A phenylalanine in a surface loop gives this site its character, offering an oily ring amid mostly polar and charged neighbors. It belongs to a DUF1993 domain-containing protein from Janthinobacterium, the target of a 66-residue minibinder that presents two helices and a tail. Nothing here is measured: every structure is computed, and every reported effect rests on a model's assessment of the interface.

The target sequence is: MSVYAITISCFAQMLRSLTTLLTKGEERAQALGFEVQNLLDARLAPDMHTLARQVEFTCTQAQEAVCRLTRQALPRLATPADMRQAKALIEDTLAMLAAADHAAIDAGAQQPVSITLAGGLSFDMTGLEYALNWATPQFYFHLVTAYNILRHNGVPLGKAEYVQHMFAYARQA

The starting binder is: HMTRLEKAIEALKKAMQALSRWIKAASDDGDDAEAEFVHRVFSQVASAYGTLDHRHKYGPNAPPRD

In silico complex, binder last:
């Protein structure tokens, strides 16, 4: 099992889907004549993060996976203020994933990884445990929430957009 | 001549446009609580629009998008 494949490769293809989801949102806003910012500022509940924050957190989990598995300092991301910045953050994240050293990421699976929360609670894991039990659930939580915010606001999305990469595996007629 | 479905879709579209302008006005005034309130109403109308738009494009027998 390659930690690179289950993190870097999977996150990259899903980040490309996230760009597609956001673009569909823009097209819907343009077609209906409402502000694209209404989508970025939308949230599913008053105490849940906005779409803009969901994009930021999705990208954060992907970038932190590279940094934690290769023992680098963690990145600092800003919340995108508009759709241009949201898409730019995704592109910057994709560039970081593309530059990640495959062998270094896989070597990180056996190395210690620790996460400390704001209240001082710390989790000690191997890189493999981190990848499976923290990075993956956190990345998909925020990605799916972004999908759901857009869908809840009438953007015409379905599984075809969410897993657009699956068409590469389609059986030939 | 617009069908009842098309008329409803058009009404929801106009409501979304008006609500979007209200959100912007509240935000420009610095009234974040009002902007948040109106935004929740916008989302409800947008969801209804999505439902009728899907019906209009694909008919009553179209499978779910998921």
């Amino acid at each position: 099992m390659s930690v690179y494949a289950i993190t870097i490769s999977c996150f990259a293809q899903m980040l490309r889907s996230l760009t597609t989801l956001l673009t569909k949102g823009e097209e819907r806003a343009q077609a209906l004549g409402f502000e694209v910012q209404n989508l970025l500022d939308a949230r599913l509940a008053p105490d849940m993060h906005t779409l803009a924050r969901q994009v930021e957190f999705t990208c954060t989990q992907a970038q932190e996976a590279v940094c934690r598995l290769t023992r680098q300092a963690l990145p600092r991301l800003a919340t995108p203020a508009d759709m241009r910045q949201a898409k730019a953050l995704i592109e910057d994240t994709l560039a970081m994933l593309a530059a990640a050293d495959h062998a270094a990421i896989d070597a990180g699976a056996q190395q210690p990884v620790s996460i400390t929360l704001a209240g001082g609670l710390s989790f000690d894991m191997t890189g493999l445990e981190y990848a499976l039990n923290w990075a993956t659930p956190q990345f998909y939580f925020h990605l799916v929430t972004a999908y759901n915010i857009l869908r809840h606001n009438g953007v015409p999305l379905g599984k075809a957009e969410y897993v657009q990469h699956m068409f590469a595996y389609a059986r030939q007629a | 001549h617009m069908t009842r479905l098309e008329k409803a879709i058009e009404a929801l579209k106009k409501a979304m446009q008006a609500l979007s302008r209200w959100i912007k006005a509240a935000s420009d005034d610095g009234d974040d609580a009002e902007a948040e309130f109106v935004h929740r109403v916008f989302s409800q109308v947008a969801s209804a629009y999505g439902t009728l738009d899907h019906r209009h494009k694909y008919g009553p027998n179209a499978p779910p998008r998921d």

Each variant is made from the best design so far, the baseline, and compared with it.

Asp66, at the tip of the binder's tail, hydrogen-bonds to the target's Tyr147 and forms a salt bridge with its Arg151. Does p.Asp66Met weaken predicted binding? No, it is about unchanged, and the baseline stays. Methionine gives up both interactions and only grazes the target's Arg151 and Lys159. Perhaps polar bonds at an exposed chain end are worth little, since water competes for them.

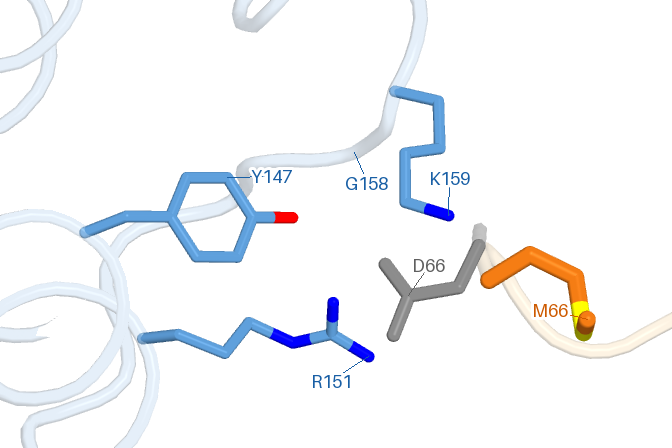
The p.Asp66Met swap near the target's Tyr147, Arg151 and Lys159, with the old side chain gray, the new one orange and target residues blue. Throughout, dashed lines are the polar contacts of just the one model drawn; the text counts only contacts that most of the models share.

In the binder's second helix, Ala46 rests against the target's Asn153. Does binding get better or worse with p.Ala46Glu? Worse, the model predicts, so alanine stays. The variant cannot be placed on the target with confidence, leaving no contacts to interpret. A plausible reason is that glutamate needs more room than this spot offers.

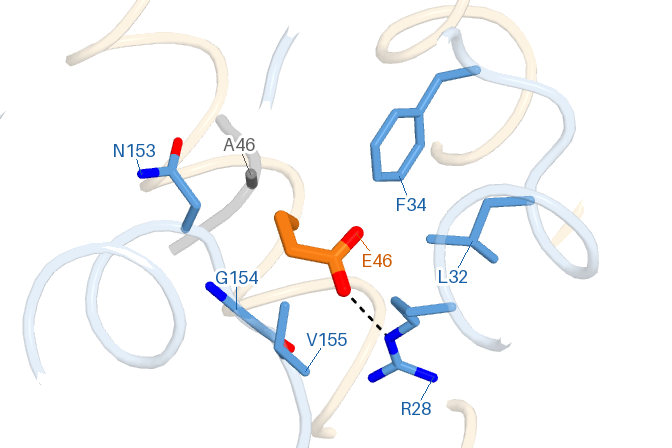
The p.Ala46Glu swap among the target's Arg28, Leu32, Phe34 and Asn153.

The binder's Met16 lies against the target's Leu32 and Phe34, and its Arg65 against Arg151 and Pro156, while its Lys24 and Gly50 just brush Glu35 and Gly154, respectively. What is the net effect of combining p.Met16Leu, p.Lys24Phe, p.Gly50Thr and p.Arg65Lys? A predicted loss in binding, and all four are dropped. No reliable bound arrangement emerges. Reshaping a hydrophobic contact or replacing glycine near the target could each do harm, but no swap can be singled out.

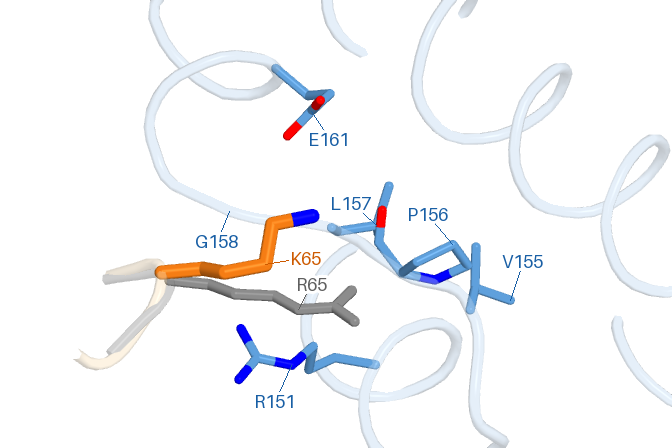
The p.Arg65Lys swap near the target's Arg151, Pro156 and Leu157.

Glu10, in the binder's first helix, has no lasting contact with the target. Is the p.Glu10Leu variant expected to be a stronger binder? No, it binds about as well in the model and is set aside. Leucine finds no partner either, and a hydrophobic side chain presumably needs something to bury itself against before it can help.

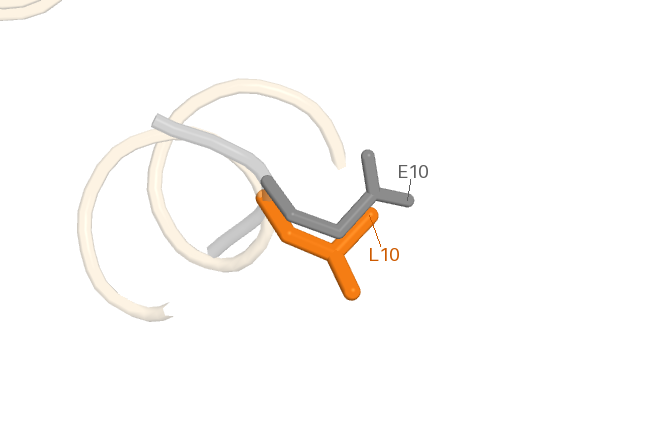
The p.Glu10Leu swap, with no target residue close enough to draw.

Farther along that helix, Ser27 also makes no consistent contact. After p.Ser27Lys, is the binder predicted to attach better than before? Yes, it is, and this variant becomes the baseline. Lysine forms a salt bridge with the target's Asp41. Its long, positively charged side chain apparently spans a gap that serine cannot, extending the interface.

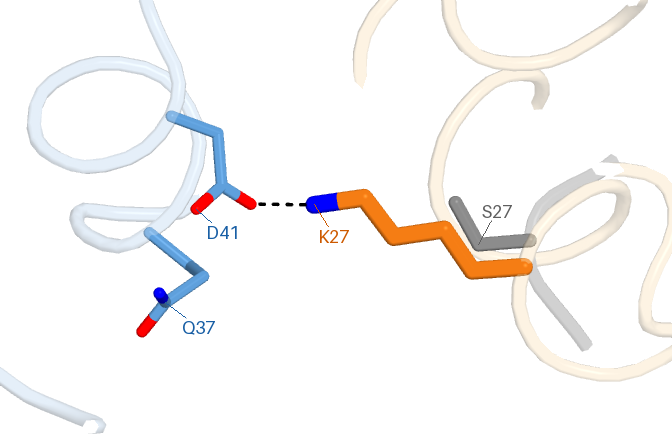
The p.Ser27Lys swap beside the target's Gln37 and Asp41.

Tyr49, in the binder's second helix, leans on the target's Leu32. Does p.Tyr49His make for a weaker binder in the model? No, a stronger one, and the swap is carried forward. Histidine keeps the Leu32 contact and adds a hydrogen bond to the target's Arg28, which also bonds to the backbone of the binder's Ala46. Meanwhile, the binder's Asp53 loses its salt bridge to Arg28, and its Arg65 sits close to the like-charged target Arg151. The smaller ring may let Arg28 settle into a position that outweighs those costs.

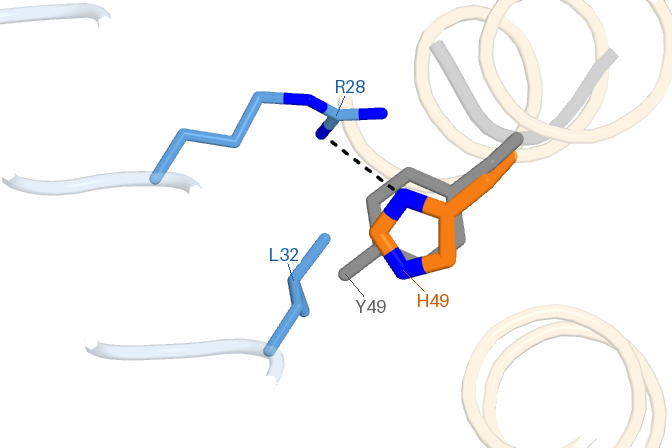
The p.Tyr49His swap beside the target's Arg28 and Leu32.

His1 begins the binder chain and has no stable contact with the target. Does p.His1Gly move predicted binding up or down? Most likely neither, so the baseline stands. Glycine makes no contact either, as one might expect at a loose end away from the interface.

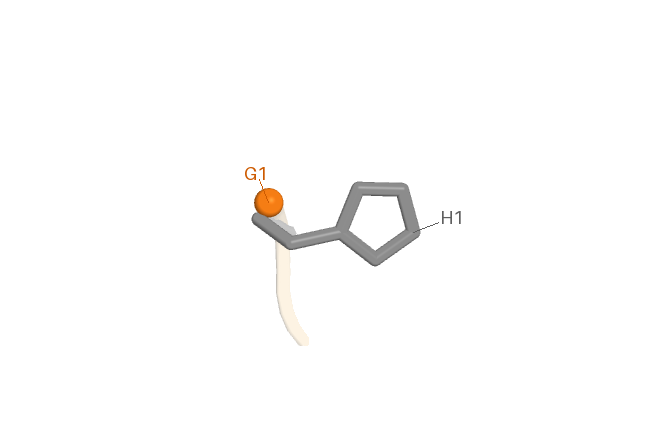
The p.His1Gly swap, with no target residue near enough to show.

The binder's Ala46 now touches the target's Asn153 and accepts a backbone hydrogen bond from its Arg28. What is the net effect of p.Ala46Leu? A large loss in predicted binding, and alanine stays again. As with glutamate, the model finds no convincing way to seat the binder. Since a charged and a hydrophobic replacement both fare badly, size is the likely problem: the helix seems to approach too closely here for a bigger side chain.

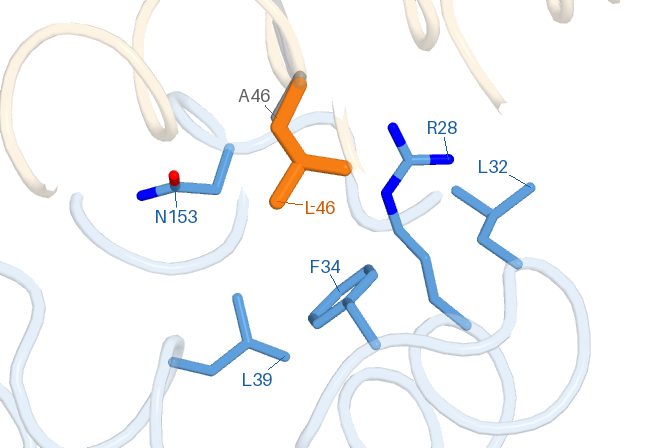
The p.Ala46Leu swap among the target's Arg28, Leu32, Phe34, Leu39 and Asn153.

His39, in the binder's second helix, hydrogen-bonds to the backbone of the target's Asn38 and presses against Asn38, Asp41 and Ala42. Is the p.His39Asn variant a stronger predicted binder? Yes, much stronger, and it becomes the baseline. Asparagine keeps the backbone bond while shedding the packing. Elsewhere, the binder's Ser47 now meets the target's His152 and hydrogen-bonds to its backbone, though the binder's Gln17 loses touch with the target's Gly33. Removing the ring may let the helix sit more favorably, so that the benefit appears two turns away.

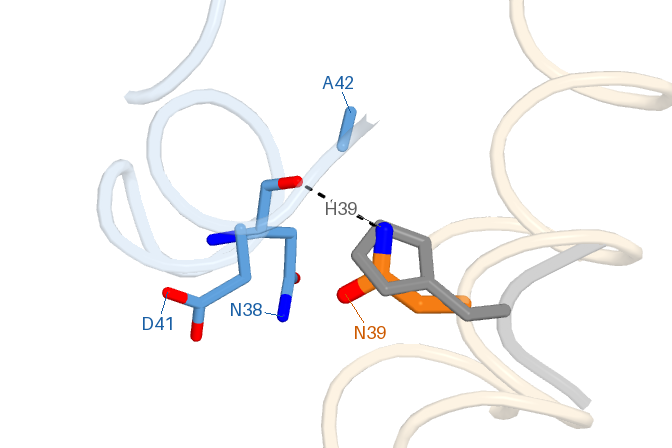
The p.His39Asn swap beside the target's Asn38, Asp41 and Ala42.

One turn earlier, the binder's Glu36 forms a salt bridge with the target's Arg43. Does the modelled binder attach better after p.Glu36Ala? No, about as before, and the swap is not kept. Alanine has no regular contact with the target, so the bridge disappears at no evident cost. That charge pair probably contributes little.

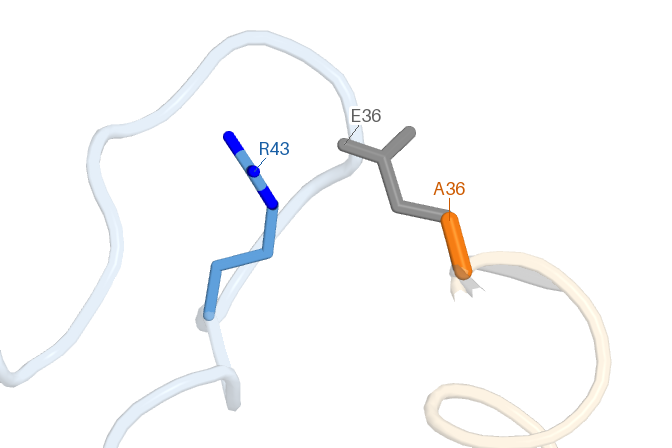
The p.Glu36Ala swap near the target's Arg43.

Phe42, in the middle of the binder's second helix, nestles against the target's Phe34 and Asn38. Does p.Phe42Ile weaken predicted binding? Yes, by a wide margin, so phenylalanine stays. Isoleucine loses Phe34 and scarcely reaches Asn38, and the binder's Arg65 comes away from the target's Leu157. Though hydrophobic, the shorter, branched side chain seems unable to replace the reach and flat face of a ring.

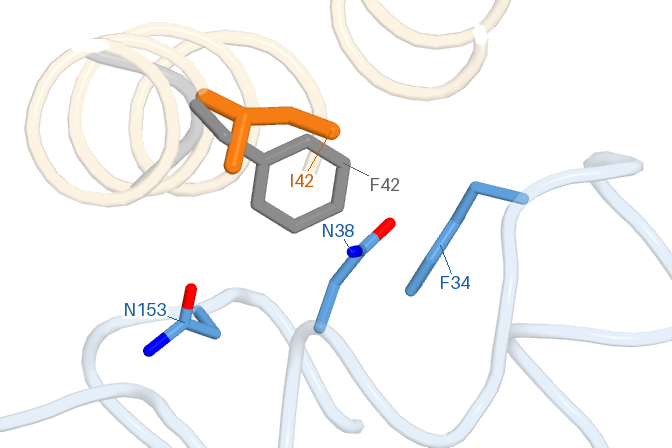
The p.Phe42Ile swap near the target's Phe34, Asn38 and Asn153.

The binder's Glu36 still pairs with the target's Arg43, while its His1, Ala33 and Phe37 have no persistent target contacts. Does binding get better or worse with p.His1Gly, p.Ala33Val, p.Glu36Pro and p.Phe37Lys together? Better, the model predicts, and all four enter the baseline. None of the new residues holds a contact with the target, and the Arg43 bridge is gone. The binder's Asn39 gains a further hydrogen bond to the target's Asn38, while the backbone of its Asp66 loses one to Lys159.

These contacts do not clearly explain the gain. Three of the swaps lie near the start of the second helix and might adjust how it sits. The glycine swap made no difference alone on an earlier baseline, but no member of this group can be given the credit.

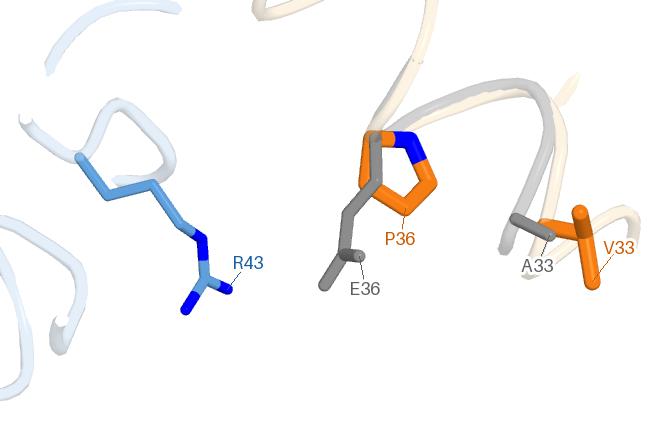
The p.Glu36Pro and p.Ala33Val swaps, with the target's Arg43.

Back in the tail, the binder's Asp66 keeps its bonds to the target's Tyr147 and Arg151 and also lies against Lys159. What is the net effect of p.Asp66Asn? None to speak of in predicted binding, so aspartate remains. The neutral amide only skims those residues, and the binder's Arg65 no longer rests on Arg151. Together with the methionine result, this suggests that the terminal side chain's charge is dispensable.

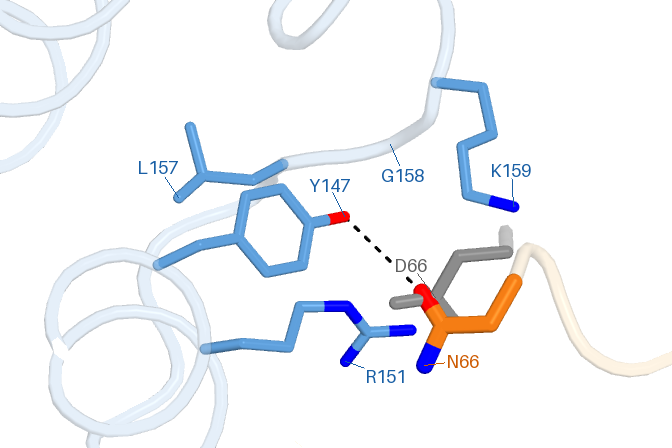
The p.Asp66Asn swap near the target's Tyr147, Arg151 and Lys159.

The binder's Phe42 continues to sit against the target's Phe34 and Asn38. Is the p.Phe42Leu variant a stronger binder? No, it is predicted to be weaker and is discarded. Leucine holds on to Asn38 but loses Phe34. The binder's Asn39 also gives up its added bond to Asn38, while its Gln17 regains the target's Gly33. Leucine seems a less damaging substitute than isoleucine, although the baselines differ. Both miss Phe34, which points to the contact between the two rings as what matters.

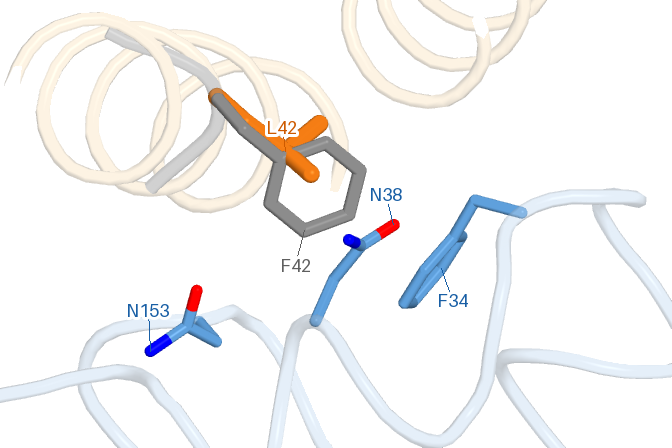
The p.Phe42Leu swap near the target's Phe34, Asn38 and Asn153.

Lys13, in the binder's first helix, lies along the target's Leu32. After p.Lys13Ala, is the binder expected to attach better? No, about as before, and lysine is retained. Alanine makes only glancing contact with Leu32. The binder's Met16 and His49 also cover that leucine, which may make the lysine's share redundant.

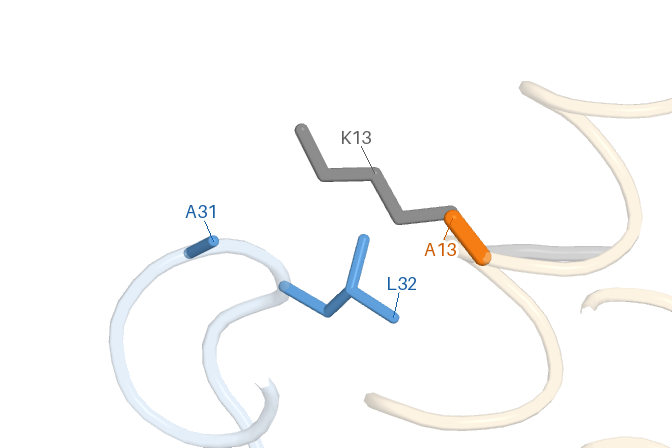
The p.Lys13Ala swap beside the target's Ala31 and Leu32.

Arg40, in the binder's second helix, rests on Pro46 in a target loop. Does p.Arg40Tyr make this a weaker binder? No, predicted binding is essentially unchanged, and the baseline holds. Tyrosine covers the target's Ala45 as well as Pro46, and the binder's Asn39 tucks against Asn38 and Asp41, while its Asp66 slips off Lys159. The extra packing may be too shallow to matter.

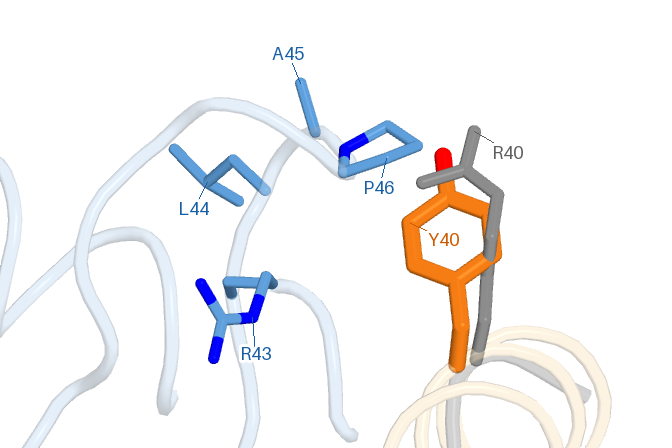
The p.Arg40Tyr swap by the target's Arg43, Leu44, Ala45 and Pro46.

The best design overall thus carries p.His1Gly, p.Ser27Lys, p.Ala33Val, p.Glu36Pro, p.Phe37Lys, p.His39Asn and p.Tyr49His. It is predicted to bind far better than the starting design, with a confidently modelled interface.

Its sequence is: GMTRLEKAIEALKKAMQALSRWIKAAKDDGDDVEAPKVNRVFSQVASAHGTLDHRHKYGPNAPPRD

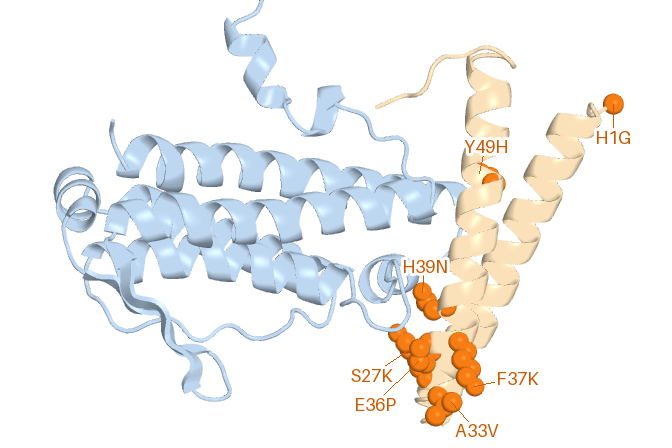
The whole final complex, with the target pale blue, the binder pale orange and the side chains that differ from the start as orange spheres.

For this target, the predictions favor a binder that covers the hydrophobic patch at Leu32 and Phe34 and surrounds it with well-fitted polar groups. Binder position 42 wants an aromatic ring against the target's Phe34, and position 46 wants something as small as alanine beside Asn153. The binder's Met16, Gln17, Ser20 and Ser43 fill out the modelled interface, though none is tested alone.

Around that center, the predictions favor a compact amide at binder position 39 for the target's Asn38, histidine at 49 for Arg28 and Leu32, and a long positive side chain at 27 for Asp41. The combination of Val33, Pro36 and Lys37, introduced with Gly1, is worth keeping as a set. Binder positions 1, 10, 13, 40 and 66 tolerate the swaps tried, and the salt bridges to the target's Arg43 and Arg151 look optional. The things to avoid are bulk at binder position 46, an aliphatic stand-in at 42, and the assumption that more contacts mean stronger predicted binding.